User: The target is a LytTR family transcriptional regulator from Bacteroidota: MIHISRSLPLPRPELVIRLESDASYTNIYYKNQPRPVLMSRTLLHFQRGLPSFWRVSKSALVNPAYVVGIVREDKKYYVRMTDDTLVLIARRRQEETLAALKAISQSD

The starting nanobody, numbered sequentially along its chain, is: QVQLVESGGGLVQPGRSLRLSCAASGYDFVFFLMAWYRQAPGKQRELVASITKLGVTDYADSVKGRFTISRDNGKNTVYLQMNSLKPEDTAVYYCNVGRGEYWGQGTQVTVSS

This is the structural model for those sequences.
């Protein structure tokens, strides 16, 4: 059986911490799994199927359900995830991302 | 900048229950992850349970099935329901937010006959 299938469903969002582009592939980082799953789809493909995730740079989608907080170092902002990864927020996405995080922080 | 107030500790017999509370106030960018840690005499502080703003939980293996973490986002308060307490659960319990550097005084839990 061919490993790659066009009928494979999108990842279950509640299990995914973040996604990271790797050239023409995407690494999907799951809760409680030490190694990512490599998929032969672009990050944009996953972004379209995961509307609750935040695109924080051209290389990263993050699940807000797995955010620990915001880290500022030197003049850069990072989203710290529950797997302790610091995901850089691209400069052009900082205002949008910080506003989204602040909105969740202030609501119930 | 961040204040953390733990409460609910006490002396109980093995097999009994306690419910801990922690109210957080101050800088809200760190209130995404709320957690309970504990430190027994002579041991390092260890994670007991954590919960994210949107409700994703994690537990230490030693407490899984016995302890339940929950939160009230409107009050920025995190809770730890501790059932089936054992003597090895004896420790000072601390809450923490955002895996940050701020710690309160903690609340003592003692499980003894």
């Amino acid at each position: 059986m061919i490993h790659i299938s066009r009928s494979l469903p999108l990842p279950r969002p509640e299990l995914v911490i973040r996604l990271e582009s790797d050239a023409s592939y995407t690494n999907i980082y799951y809760k409680n799994q030490p190694r990512p799953v490599l998929m032969s789809r672009t990050l944009l493909h996953f972004q379209r199927g995961l509307p609750s995730f935040w695109r924080v740079s051209k290389s990263a989608l993050v699940n807000p359900a797995y955010v620990v907080g915001i880290v500022r170092e030197d003049k850069k902002y990072y989203v710290r995830m529950t797997d302790d990864t610091l995901v850089l927020i691209a400069r052009r996405r900082q205002e949008e991302t910080l506003a989204a995080l602040k909105a969740i922080s202030q609501s119930d | 900048q961040v204040q953390l107030v733990e409460s609910g500790g006490g002396l109980v017999q093995p097999g009994r229950s306690l419910r801990l509370s922690c109210a957080a106030s101050g800088y809200d960018f760190v209130f995404f992850l709320m957690a309970w840690y504990r430190q027994a005499p002579g041991k390092q502080r260890e994670l007991v349970a954590s919960i994210t703003k949107l409700g994703v939980t994690d537990y230490a293996d030693s407490v899984k099935g016995r302890f339940t973490i929950s939160r009230d986002n409107g009050k920025n308060t995190v809770y730890l329901q501790m059932n089936s307490l054992k003597p090895e659960d004896t420790a000072v319990y601390y809450c923490n937010v955002g895996r940050g550097e701020y710690w309160g005084q903690g609340t003592q839990v003692t499980v003894s006959s």

Expert: All structures and binding effects discussed here are computed, not measured.

User: In the binder's CDR1, F32 rests against target V67, V68 and L101, while L33 touches V68 and shares a backbone hydrogen bond with it. L54 in CDR2 meets target P64 and A65. Does F32W+L33G+L54A improve the modelled fit?

Expert: No, predicted binding worsens greatly, and no reliable pose emerges. One side chain grows while two shrink, so their effects can't be separated here. The starting design remains the current lead.

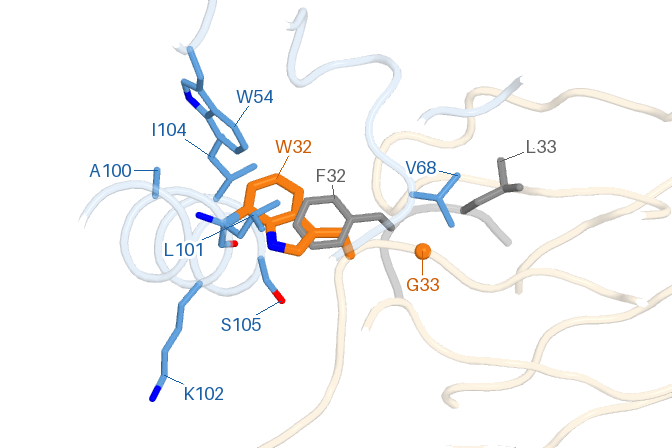
F32W and L33G near target V68, L101 and I104, with old side chains gray, new ones orange and target residues blue. Dashes in these pictures mark polar contacts in a single prediction; the text counts only contacts that most of the models share.

User: R99 in the binder's CDR3 touches target V68, R80 and T82, hydrogen-bonds to the T82 backbone and forms a salt bridge with D84. Does R99F give better predicted affinity than the current lead has?

Expert: No, poorer affinity is predicted, and the pose becomes uncertain. Phenylalanine removes a positive charge close to target R80, but it can form neither the salt bridge nor the side-chain hydrogen bond, which probably matter more.

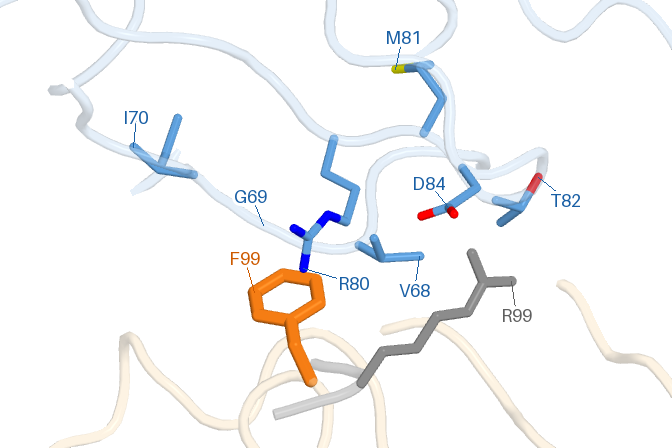
R99F beside target R80, T82 and D84.

User: Binder G98, also in CDR3, only grazes target V68 and R80. Is G98R expected to increase affinity?

Expert: No, a decrease is expected. The arginine merely brushes target I70. Meanwhile, binder L33 loses its backbone bond to target V68, and binder N73 and R99 stop packing against target D108 and T82, respectively. Accommodating a long side chain seems to shift the wider interface.

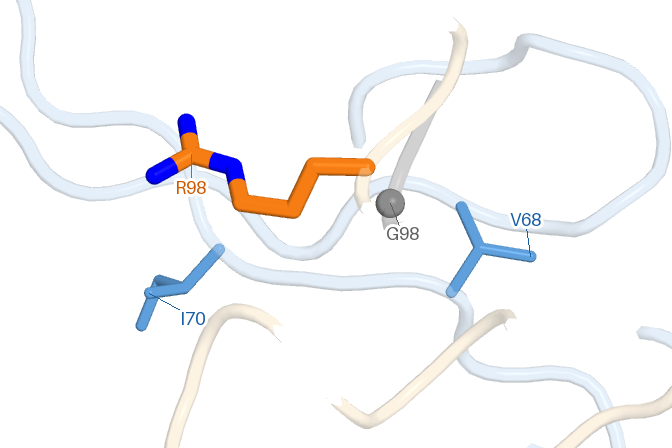
G98R with target V68 and I70.

User: T57 in the binder's CDR2 hydrogen-bonds through its backbone to target K31. How does the T57L variant compare with the current lead?

Expert: It is predicted to bind about as well, and it isn't carried forward. The bond to target K31 persists. Because that contact uses the binder's main chain, the side chain probably matters little.

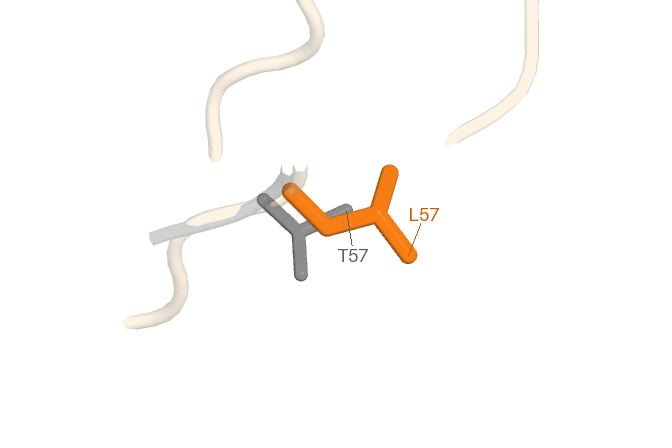
T57L, with no target residue near enough to be drawn.

User: Binder F29 in CDR1 makes only glancing contact with target I70 and L98. Any predicted binding penalty from F29I?

Expert: Yes, a large computed penalty, with no dependable pose. Such light contacts don't explain it. Isoleucine branches next to the backbone and might disturb the loop, but that is conjecture.

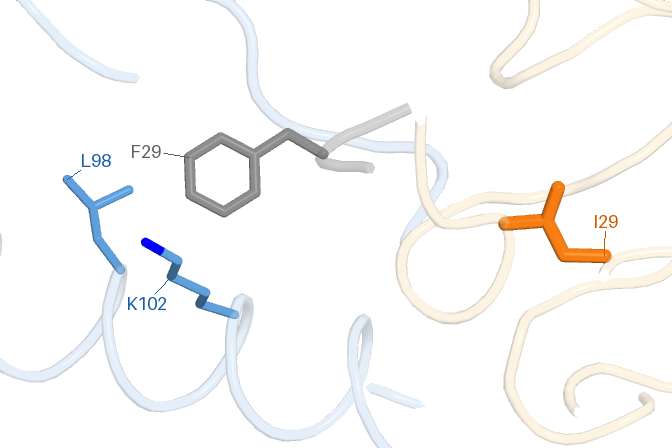
F29I laid onto the earlier design's pose, near target L98 and K102.

User: Binder F32, L33 and R99 all touch target V68, and R99 also pairs with target D84. Does F32V+L33M+R99S make a better or a worse binder?

Expert: A far worse one is predicted, and its placement is unresolved. Valine offers less nonpolar surface and serine cannot make the salt bridge, though no single mutation can be blamed.

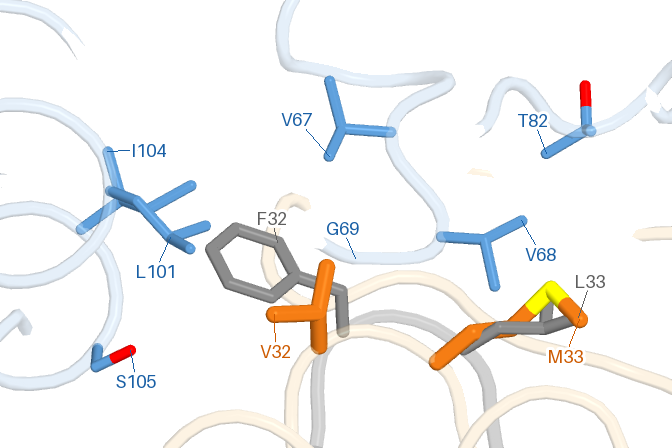
F32V and L33M among target V67, V68 and L101.

User: K53 in the binder's CDR2 lies against target I104 and S105 and hydrogen-bonds to the S105 backbone. Does K53Q improve complementarity?

Expert: No, modelled binding worsens sharply, leaving no clear pose. Lysine's reach and positive charge may suit the backbone carbonyls near the end of this target helix better than a shorter, neutral glutamine does.

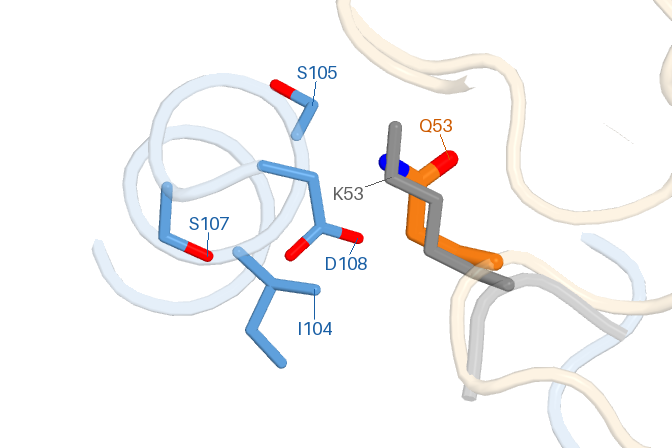
K53Q near target I104, S105, S107 and D108.

User: Binder V56 in CDR2 sits against target A65 and Y66, while binder F32 and R99 both meet target V68. Does F32L+V56F+R99S give better predicted affinity than the current lead has?

Expert: No, computed affinity is much poorer, and the new contacts can't be read reliably. Losing the arginine's salt bridge or crowding position 56 could contribute, but this variant isolates neither.

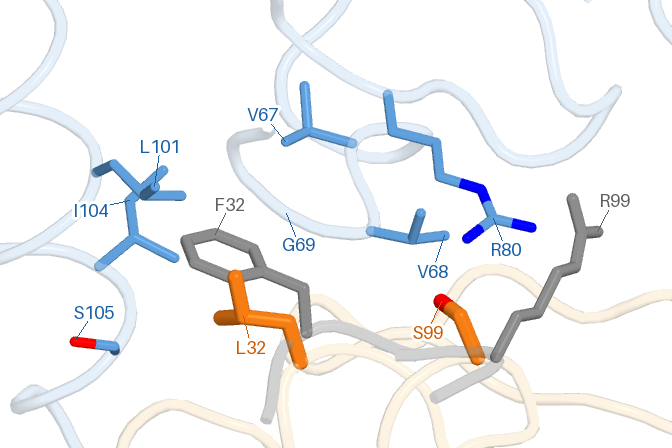
F32L and R99S with target V68, R80 and L101.

User: Binder L54 covers target P64 and A65. Is L54M expected to increase affinity?

Expert: No, a large decrease is expected, with no settled pose. Methionine is also hydrophobic, which suggests that this target loop favors leucine's particular shape.

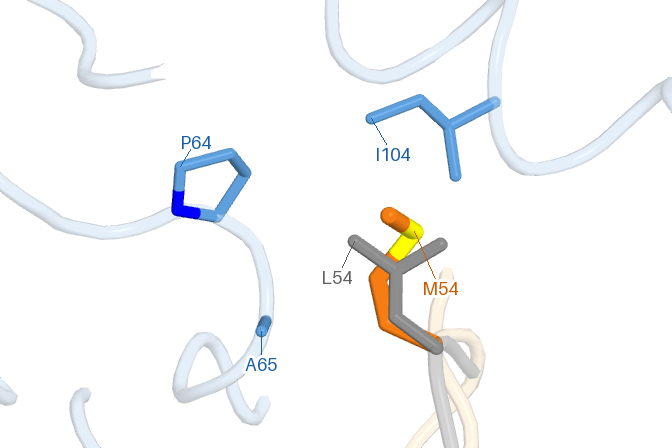
L54M beside target P64, A65 and I104.

User: Binder L33 contacts target V68, binder L54 meets target P64 and A65, and binder T57 bonds to target K31. How does L33F+L54F+T57I compare with the current lead?

Expert: It is predicted to bind far more weakly, without a trustworthy pose. Given the L54M result, the ring at position 54 is a plausible cause, although the other mutations may share responsibility.

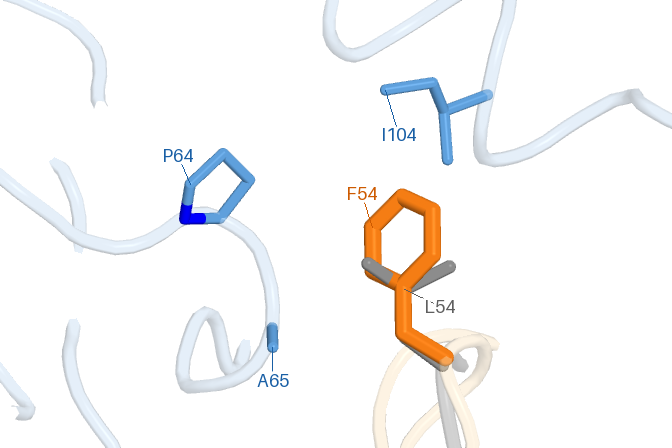
L54F next to target P64, A65 and I104.

User: Binder L33 has both packing and a backbone bond with target V68. Any predicted penalty from L33G alone?

Expert: Yes, a heavy penalty is predicted, and the binder has no well-defined position. Glycine removes the side chain that covers target V68 and probably loosens the backbone too.

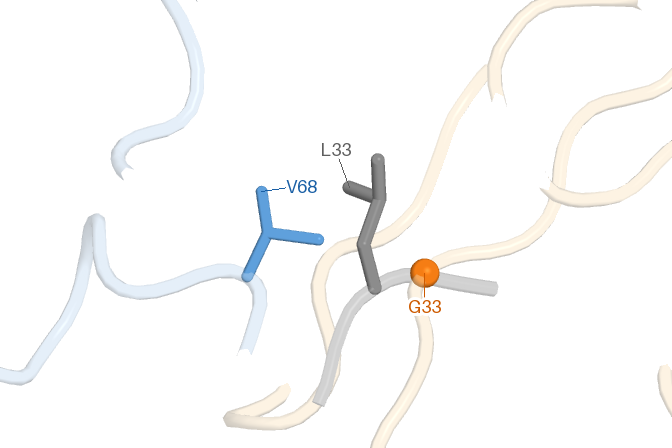
L33G beside target V68.

User: At that same contact with target V68, does L33P make a better or a worse binder?

Expert: A much worse one, by prediction, again with no reliable pose. Proline restricts the backbone, lacks an amide hydrogen and has little reach, so it may fit poorly against target V68.

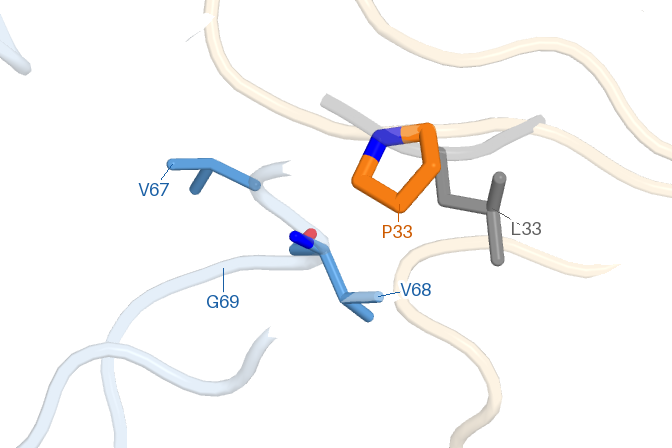
L33P laid onto the earlier design's pose, with target V67, V68 and G69.

User: Does L33Y, replacing the same leucine against target V68, improve complementarity?

Expert: Yes, predicted binding improves, and this variant becomes the current lead. Y33 still rests against target V68, though without the backbone hydrogen bond. Binder F29 gains packing with target L101, while binder R99 loses its packing with target T82. The broad ring may cover V68 better or let CDR1 settle more favorably.

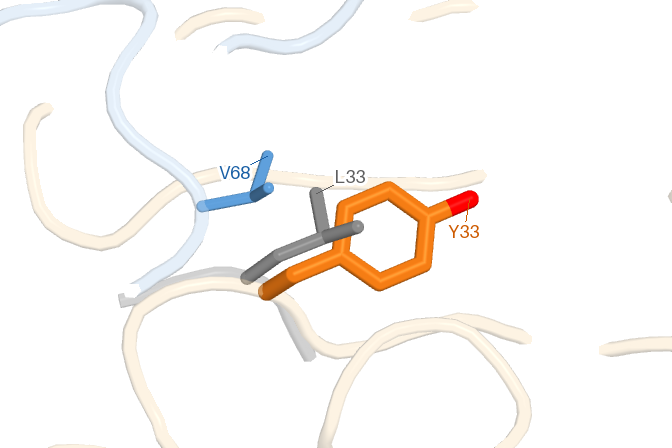
L33Y beside target V68.

User: In the current lead, F32 touches target V67, V68, L101, I104 and S105. Binder V56 meets target A65 and Y66, and binder R99 bonds to target T82 and D84. Does F32I+V56D+R99Y give better predicted affinity?

Expert: No, far poorer affinity is predicted, and the pose is uncertain. Aspartate brings charge to a largely nonpolar contact and tyrosine gives up the salt bridge. Either could hurt, as could the isoleucine.

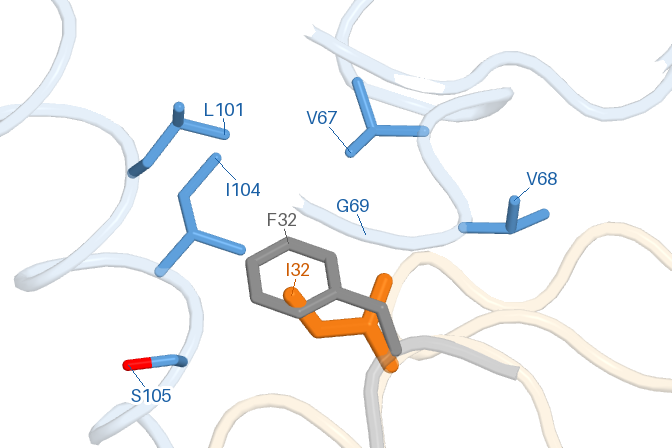
F32I laid onto the earlier design's pose, near target V68, L101 and I104.

User: Binder L54 now contacts target I104 as well as P64 and A65. Is L54I expected to increase affinity?

Expert: No, a steep decrease is expected, with no dependable pose. Isoleucine matches leucine in size but branches at a different carbon, which strengthens the inference that shape matters here.

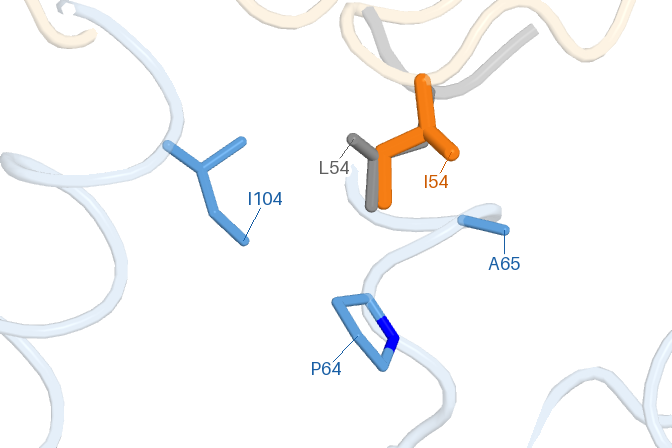
L54I with target P64, A65 and I104.

User: In the binder's CDR1, D28 skims target S105 and Q106, F29 lies against target I70, L101 and K102, and F32 spans target V67, V68, L101, I104 and S105. How does D28E+F29A+F32L compare with the current lead?

Expert: It is predicted to bind more tightly and becomes the current lead, with L33Y retained. E28 still only skims target S105 and Q106, and A29 just brushes S105. L32 keeps the phenylalanine's packing partners except target V67, while binder K53 stops packing against target S105.

Contacts alone don't explain the gain. Smaller side chains may seat CDR1 more comfortably against the target helix, but no one mutation can take the credit.

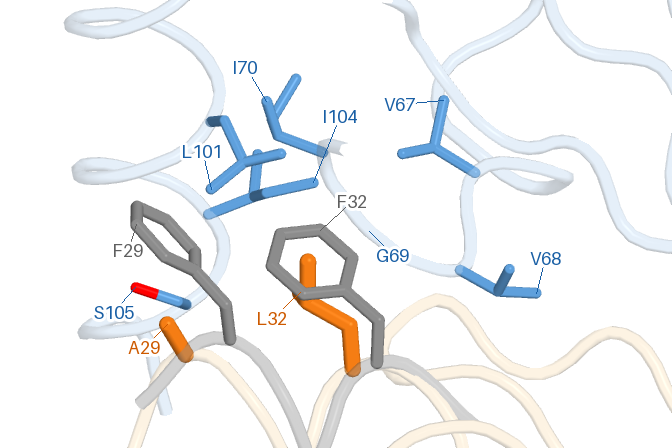
F32L and F29A near target V68, I70, L101 and S105.

User: In this lead, binder L54 rests against target P64 and A65. Any predicted binding penalty from L54Y?

Expert: Yes, a large computed penalty. Y54 keeps both contacts and adds target I104. However, binder K53 trades its packing against I104 for a hydrogen bond to that residue's backbone, and N73 in the binder's framework loses its packing with target D108. The ring may displace its neighbors at a cost greater than its own contribution.

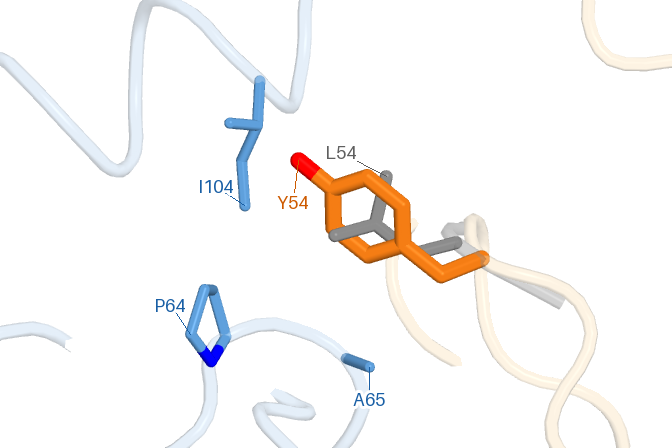
L54Y beside target P64, A65 and I104.

User: Binder A29 brushes target S105, and binder Y33 covers target V68. Binder K53 lies along target I104 and bonds to the S105 and S107 backbones. Does A29L+Y33M+K53G make a better or a worse binder?

Expert: A far worse one is predicted, with no clear placement. Glycine cannot make lysine's side-chain bonds, and methionine replaces a favorable tyrosine. Both plausibly contribute, but their shares are unknown.

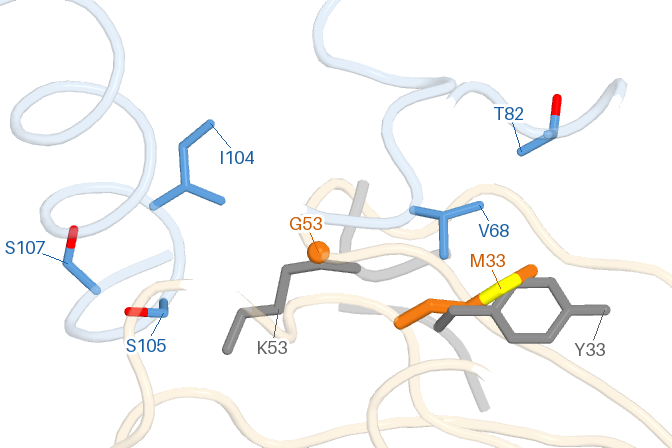
K53G and Y33M with target V68, I104, S105 and S107.

User: Binder L32 nestles among target V68, L101, I104 and S105. Does L32R improve complementarity?

Expert: No, predicted binding worsens greatly, and no reliable pose remains. A long, charged side chain is probably costly to bury in this mostly hydrophobic patch.

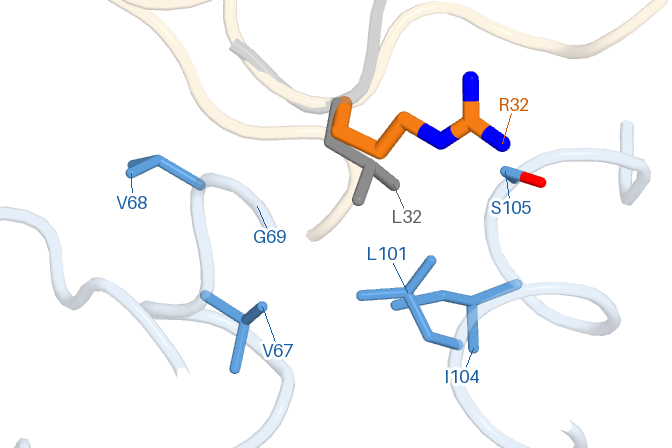
L32R laid onto the earlier design's pose, among target V68, L101, I104 and S105.

User: Which design is best overall?

Expert: The variant carrying D28E+F29A+F32L+L33Y, which is predicted to bind far better than the starting design and has a confidently modelled interface: QVQLVESGGGLVQPGRSLRLSCAASGYEAVFLYMAWYRQAPGKQRELVASITKLGVTDYADSVKGRFTISRDNGKNTVYLQMNSLKPEDTAVYYCNVGRGEYWGQGTQVTVSS

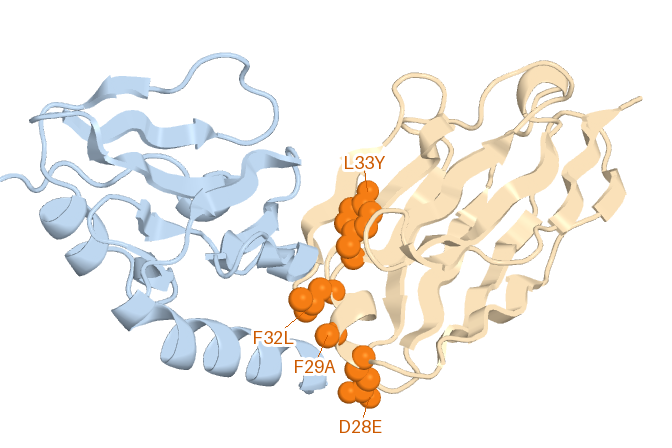
The whole final complex, with the target pale blue, the binder pale orange and the side chains that differ from the start as orange spheres.

User: What does this target want from a binder?

Expert: The predictions favor closely fitted hydrophobic contacts supported by polar bonds. In CDR1, that means leucine at 32 between target V68 and the helix bearing L101 and I104, at least alongside binder E28 and A29, and tyrosine at 33 against target V68. In CDR2, they favor leucine at 54 on target P64 and A65, and lysine at 53 reaching the backbone of target S105 and S107. In CDR3, they favor arginine at 99, bonding to target T82 and D84.

The modelled interface also pairs binder V56 with target A65 and Y66, binder T52 with the target A65 backbone, and binder N73 with target D108, though no variant isolates these. Binder position 57 reaches target K31 through its backbone and tolerates leucine.

The predictions argue against arginine at binder position 32 or 98, glycine or proline at 33, isoleucine at 29, and giving up the positive side chains at 53 and 99. At 54, they disfavor even close substitutes such as isoleucine and methionine.